# Mutating a minibinder against an XRE family transcriptional regulator

The target is an XRE family transcriptional regulator from Pseudomonadota, or possibly one domain of it.

Target sequence: MTNFGKELRKIRLDLGITLYDMASAIGVSSAMLSSVETGKKPAPAQMVEQLASRYPQVKARYSEFASLADQTKTDVKVRLGSDQKANELAVAFARKFDELSAQDIQDLMAVFKRKP

Starting binder sequence: MSEEEEERLYREAMRAIRAAERRPRPSPRLEKLKNRLEHELRELEQAEPDLKESLFASVEEDLEMFEAALAEEAAQ

Predicted starting complex, target first:
Amino acid sequence: MTNFGKELRKIRLDLGITLYDMASAIGVSSAMLSSVETGKKPAPAQMVEQLASRYPQVKARYSEFASLADQTKTDVKVRLGSDQKANELAVAFARKFDELSAQDIQDLMAVFKRKP
Amino acid sequence: MSEEEEERLYREAMRAIRAAERRPRPSPRLEKLKNRLEHELRELEQAEPDLKESLFASVEEDLEMFEAALAEEAAQ
């Protein structure tokens, strides 16, 4: 189960609602919501907004749920800015992502953790 | 997911449903959860193979909620 799924399940338990109830409220099938939560399908682009419109618990933590939903996706978009070296890094990262070792990923995560 | 796992889940769900039906005054919440679970079981039974694993996970979660509600009402 993805972290997105784990957090949604906590909300359902607190509210006393079924997965079926939550899926119906946001206009998707139980199969679709379960597939997203178990990592079989990426979260649709509008899912966090739909959840936030129905559940204050999601709205209050919108940026967290948006990040968790992004973790279910097979791709992400990085907006390039005016810093040419940063743009070169973004392109190199995208091209080499599938070639990163576990150690490479750990090293990169350590760099990111130094940023507040 | 195997046919054996699906059959086991179905038996567990039906046991809980029958236990709820034997109660003389089930709460509106217990009846709602029962109806949701029954609907999901029908969806699981009729599902194409590629959807069965996802629906199985949905039924497992909602069965846990139903069993907890049943236990709470039995304790009152």

All structures and binding effects described here are computed, and would need experiments to confirm them.

## R to W at position 36

The first candidate changes R to W at position 36, in the binder's second helix, and is predicted to weaken binding. The arginine rests against target T18 and Y20 and forms a salt bridge with target D21. The tryptophan version cannot be placed reliably, perhaps because its bulky ring fits poorly here. The starting design remains the baseline.

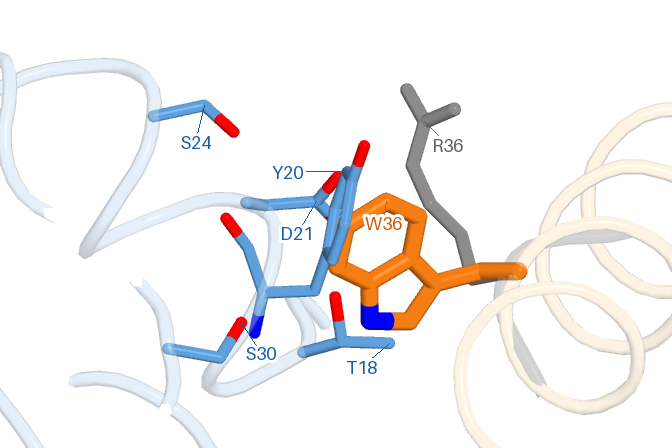
R to W at position 36, overlaid on the baseline pose, with the old side chain gray, the new one orange, and target residues including T18, Y20 and D21 blue. Each close-up shows one of several predicted models, with close polar atoms joined by dashes; the text counts only contacts that most of the models share.

## M to E at position 65

Predicted affinity decreases with M to E at position 65, in the third helix. The methionine lies across target L13, G16, I17 and T18, whereas glutamate yields no dependable model of the complex. A charge is probably unwelcome on this largely nonpolar patch.

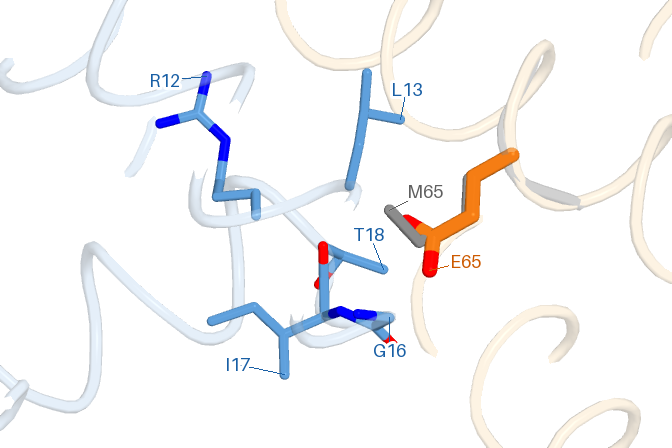
M to E at position 65, overlaid on the baseline pose beside target L13, G16, I17 and T18.

## R to L at position 29 and E to D at position 53

Together, R to L at position 29 and E to D at position 53 underperform in silico. Binder R29, in the second helix, hydrogen-bonds to the backbone of target G16, while binder E53, in the third, forms a salt bridge with target K40. Leucine's side chain cannot hydrogen-bond and aspartate has less reach, but the new arrangement is uncertain and either mutation could be responsible.

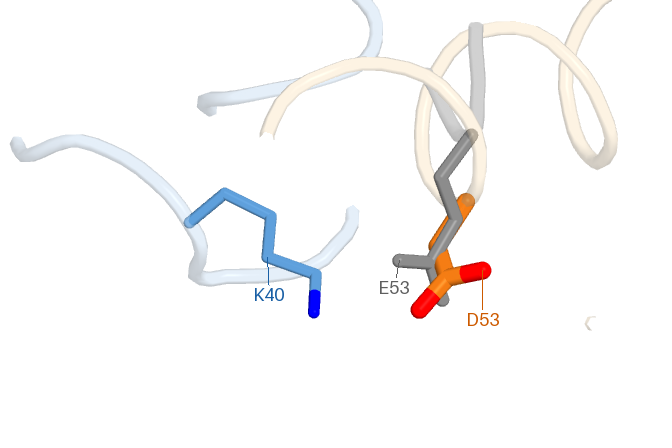
E to D at position 53, with target K40.

## S to P at position 54

Changing S to P at position 54, in the third helix, is predicted to strengthen binding. Proline gives up serine's hydrogen bond to target S35 but still touches that residue, keeps the backbone hydrogen bond to target S34, and now also sits against S34. Its ring may supply a closer fit and steady the early part of the helix. This candidate becomes the baseline.

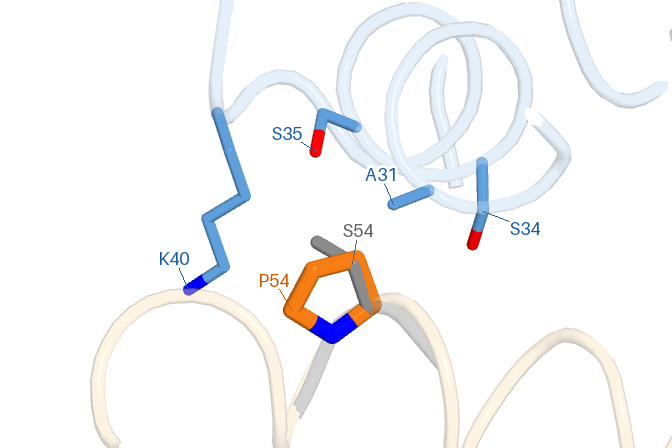
S to P at position 54, near target S34 and S35.

## E to I at position 61

The predicted effect of E to I at position 61, in the third helix, is negative. The glutamate contacts target R9 and L19 and forms a salt bridge with target R12, although it also lies near the like charge of target E37. With isoleucine, the binding mode is unresolved. The attraction to R12 plausibly outweighs that repulsion, and the glutamate stays.

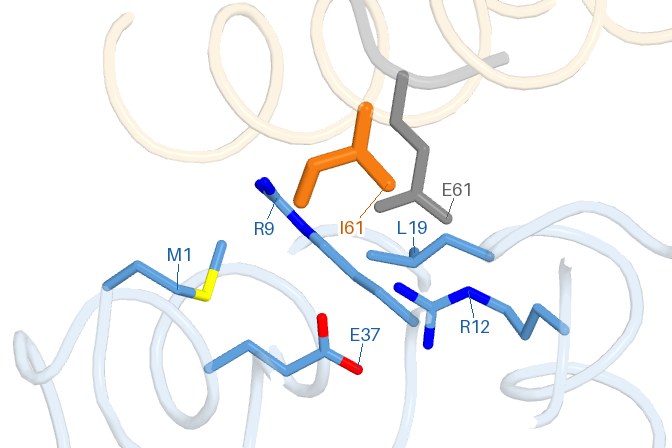
E to I at position 61, among target R9, R12, L19 and E37.

## R to H at position 29

With R to H at position 29, the candidate is predicted to bind more weakly. In this baseline the arginine only grazes target G16, and the histidine version has no trustworthy placement. So faint a contact does not explain the decline.

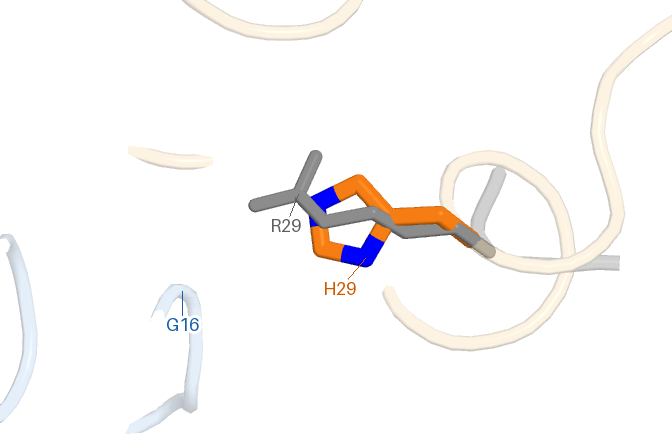
R to H at position 29, beside target G16.

## K to R at position 32 and S to A at position 58

Predicted affinity increases greatly with K to R at position 32 and S to A at position 58. In the second helix, the lysine only brushes target D21, and the arginine finds no lasting partner. In the third, alanine sits against target L19, as serine did. Elsewhere, binder E40 gains packing and a hydrogen bond with target S30, while binder H39 loses a hydrogen bond to target Y20.

Alanine favors helices and may suit the nonpolar leucine better, but neither mutation is tested alone, so the credit cannot be assigned. Both enter the baseline.

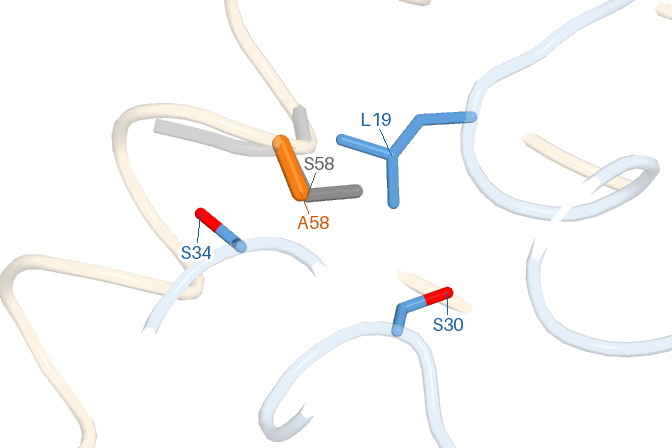
S to A at position 58, with target L19, S30 and S34.

## L to P at position 55 and D to E at position 62

Combining L to P at position 55 with D to E at position 62, both in the third helix, is predicted to weaken binding sharply. The leucine touches target S30 and A31. The aspartate nestles against target T18 and L19 and hydrogen-bonds to the backbone of target L19 and Y20. No reliable complex emerges for the candidate. Proline could distort the helix, the longer glutamate could misalign those bonds, or both.

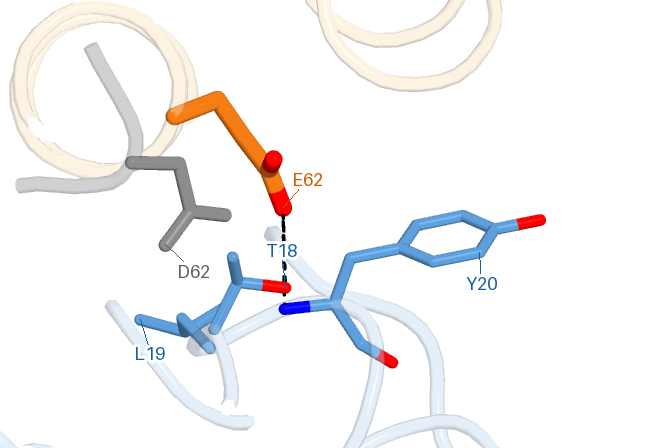
D to E at position 62, with target T18, L19 and Y20.

## M to R at position 65

The mutation M to R at position 65 underperforms by a wide margin in silico. Arginine still touches target L13 and adds hydrogen bonds to the backbone of target R12 and I17, but loses methionine's packing against target G16, I17 and T18. The new bonds apparently cannot repay the lost fit and the cost of bringing a charge onto this patch.

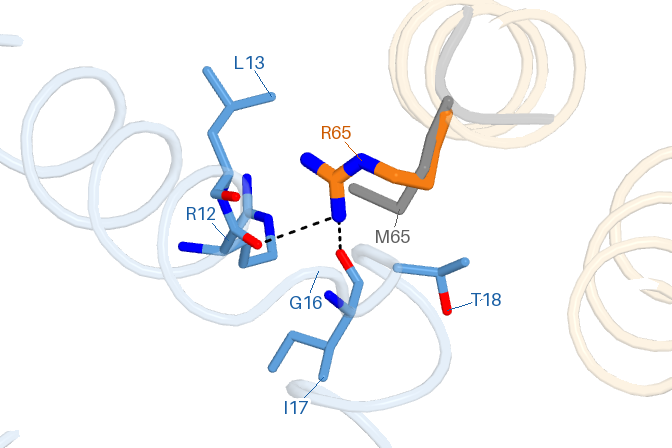
M to R at position 65, near target R12, L13 and I17.

## M to I at position 65

Predicted affinity decreases with M to I at position 65. Isoleucine keeps contact with target L13 and T18 but not G16 or I17, and binder R36 no longer rests on target T18. Being nonpolar seems insufficient here: methionine's longer, flexible chain probably covers surface that a branched one misses.

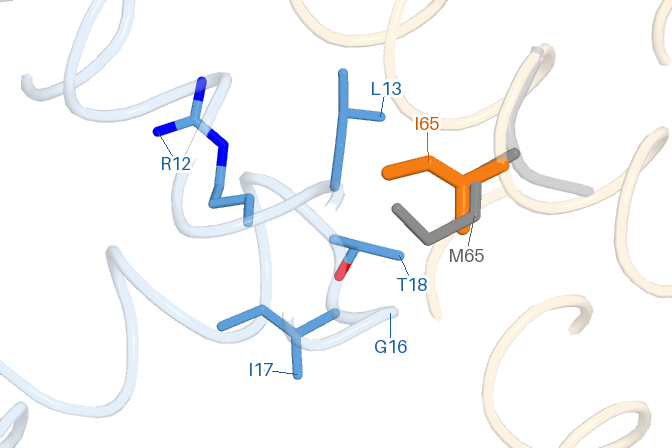
M to I at position 65, with target L13, G16, I17 and T18.

## E to Q at position 40 and E to L at position 61

A candidate carrying E to Q at position 40 and E to L at position 61 is predicted to bind far more weakly. Binder E40, in the second helix, lies against target Y20 and S30, hydrogen-bonding to S30 and to the backbone of Y20. Binder E61 pairs with target R12. Both mutations remove a negative charge that may support these interactions, but the resulting geometry is uncertain and their effects cannot be separated.

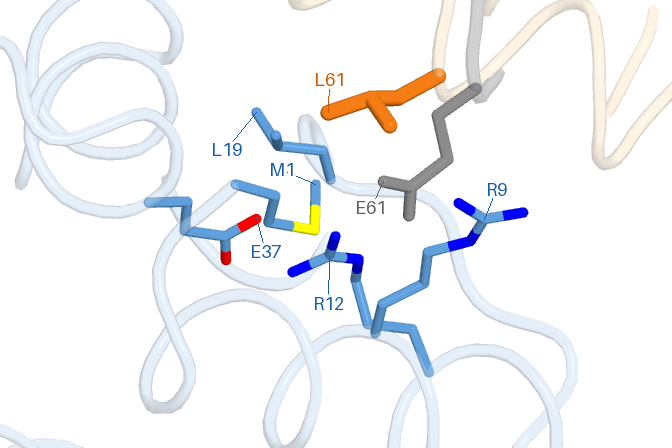
E to L at position 61, among target R9, R12, L19 and E37.

## D to Q at position 62

For D to Q at position 62, the predicted effect is strongly negative. Glutamine retains the contact with target T18 and the bond to the backbone of target Y20, but loses both packing and hydrogen bonding with target L19. Binder R29 also loses its bond to target G16, binder M65 its packing on that glycine, and binder E40 its packing on target S30. This suggests that the short aspartate helps seat the wider interface.

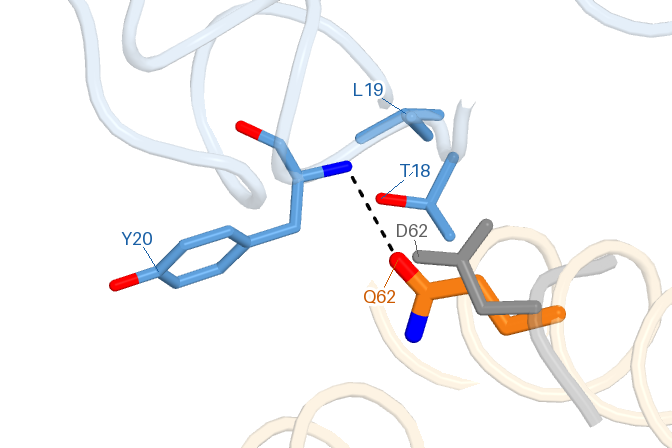
D to Q at position 62, beside target T18, L19 and Y20.

## R to E at position 29

Reversing a charge with R to E at position 29 is predicted to weaken binding. In the current baseline the arginine hydrogen-bonds to the backbone of target G16, which glutamate hardly reaches. Glutamate's shorter side chain, unable to donate a hydrogen bond to a backbone carbonyl, may be part of the reason.

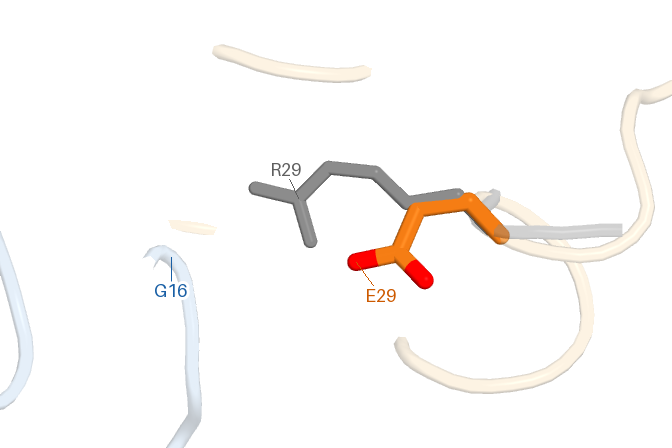
R to E at position 29, with target G16.

## D to S at position 62 and E to F at position 64

Predicted affinity decreases steeply when D to S at position 62 accompanies E to F at position 64. Serine may be too short to reproduce aspartate's bonds to the backbone of target L19 and Y20. Phenylalanine cannot form the salt bridge that binder E64, in the third helix, makes with target R9. The candidate's position on the target is unclear, as is each mutation's share of the loss.

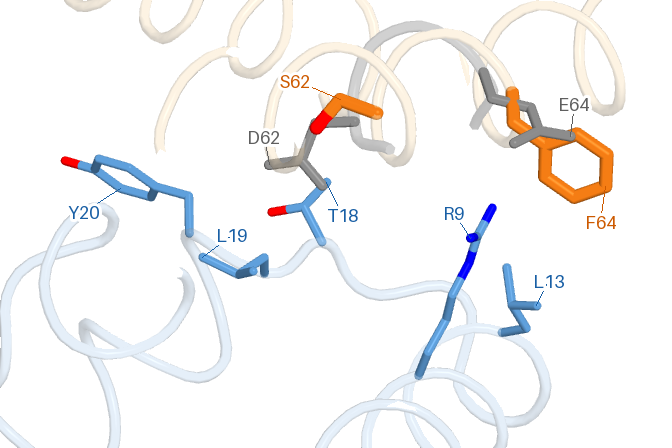
D to S at position 62 and E to F at position 64, with target R9, T18, L19 and Y20.

## H to Y at position 39 and L to V at position 51

The pairing of H to Y at position 39 and L to V at position 51 greatly underperforms in silico. In the second helix, tyrosine leans on target Y20, as histidine did. In the third, leucine's marginal contact with target A31 gives way to no stable contact for valine. Binder E40 also stops packing against target S30. These modest changes do not readily explain so large a drop.

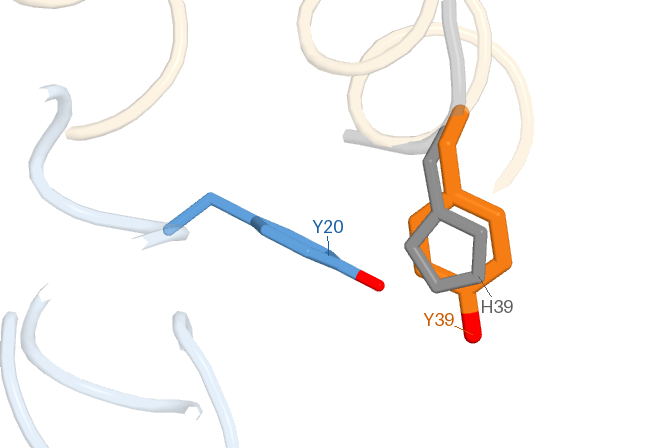
H to Y at position 39, next to target Y20.

## E to Y at position 40

With E to Y at position 40, the binder is predicted to bind much more weakly. Glutamate both packs and hydrogen-bonds at target Y20 and S30, while the tyrosine candidate settles into no convincing orientation. A large aromatic ring probably cannot approach the target backbone as the carboxylate does.

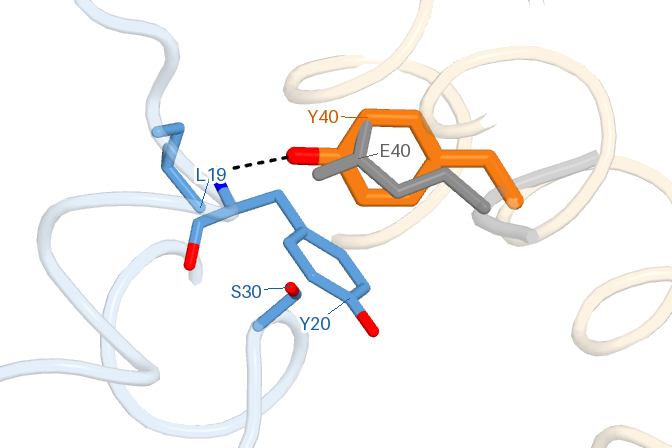
E to Y at position 40, near target L19, Y20 and S30.

## R to G at position 36

The candidate with R to G at position 36 outperforms the baseline in silico. Glycine gives up the salt bridge to target D21 and only skims target T18 and Y20, and the surrounding contacts rearrange. Binder R32 replaces R29 in bonding to the backbone of target G16, binder L33 meets target I17, and binder E43 bonds to target S30 as binder E40 lets go of it.

Removing the side chain may let the second helix settle differently, which would also fit tryptophan's poor showing here. The mutation is kept.

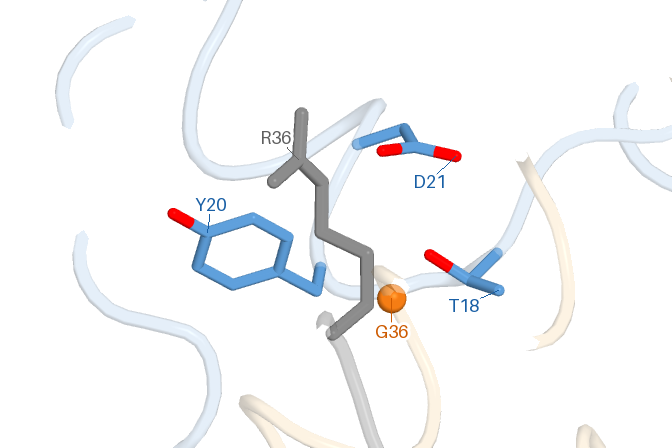
R to G at position 36, with target T18, Y20 and D21.

## The final design

The best design carries K to R at position 32, R to G at position 36, S to P at position 54 and S to A at position 58. It is predicted to bind far more tightly than the starting design, and its interface is modelled with confidence.

Final binder sequence: MSEEEEERLYREAMRAIRAAERRPRPSPRLERLKNGLEHELRELEQAEPDLKEPLFAAVEEDLEMFEAALAEEAAQ

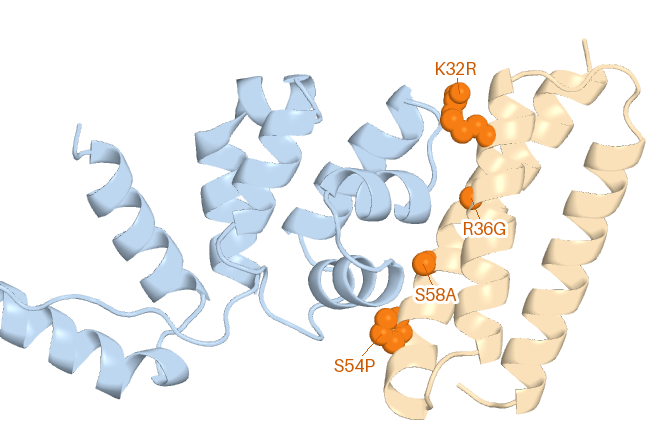
The final complex, with the target pale blue, the binder pale orange, and side chains that differ from the start as orange spheres.

## What this target wants from a binder

The predictions favor acidic side chains facing the target backbone around L19 and Y20: aspartate at binder position 62 and glutamate at 40. They also favor glutamate at 61, paired with target R12, and flexible, nonpolar methionine at 65, against target L13 and G16. Every single mutation tried at these positions lowers predicted affinity.

Around that core, the models prefer compact binder residues: proline at 54 against target S34 and S35, and glycine at 36. Alanine at 58, on target L19, and arginine at 32 are supported only as a pair. Arginine at 29 fares better than its tested replacements, although its hydrogen bond is absent from the final complex.

The predictions argue against bulky aromatics at binder positions 36 and 40, a nonpolar replacement at 61, glutamine at 62, and charged or branched side chains at 65. They appear to reward overall fit above any one polar contact, since a candidate can add hydrogen bonds and lose predicted affinity, or surrender a salt bridge and gain it.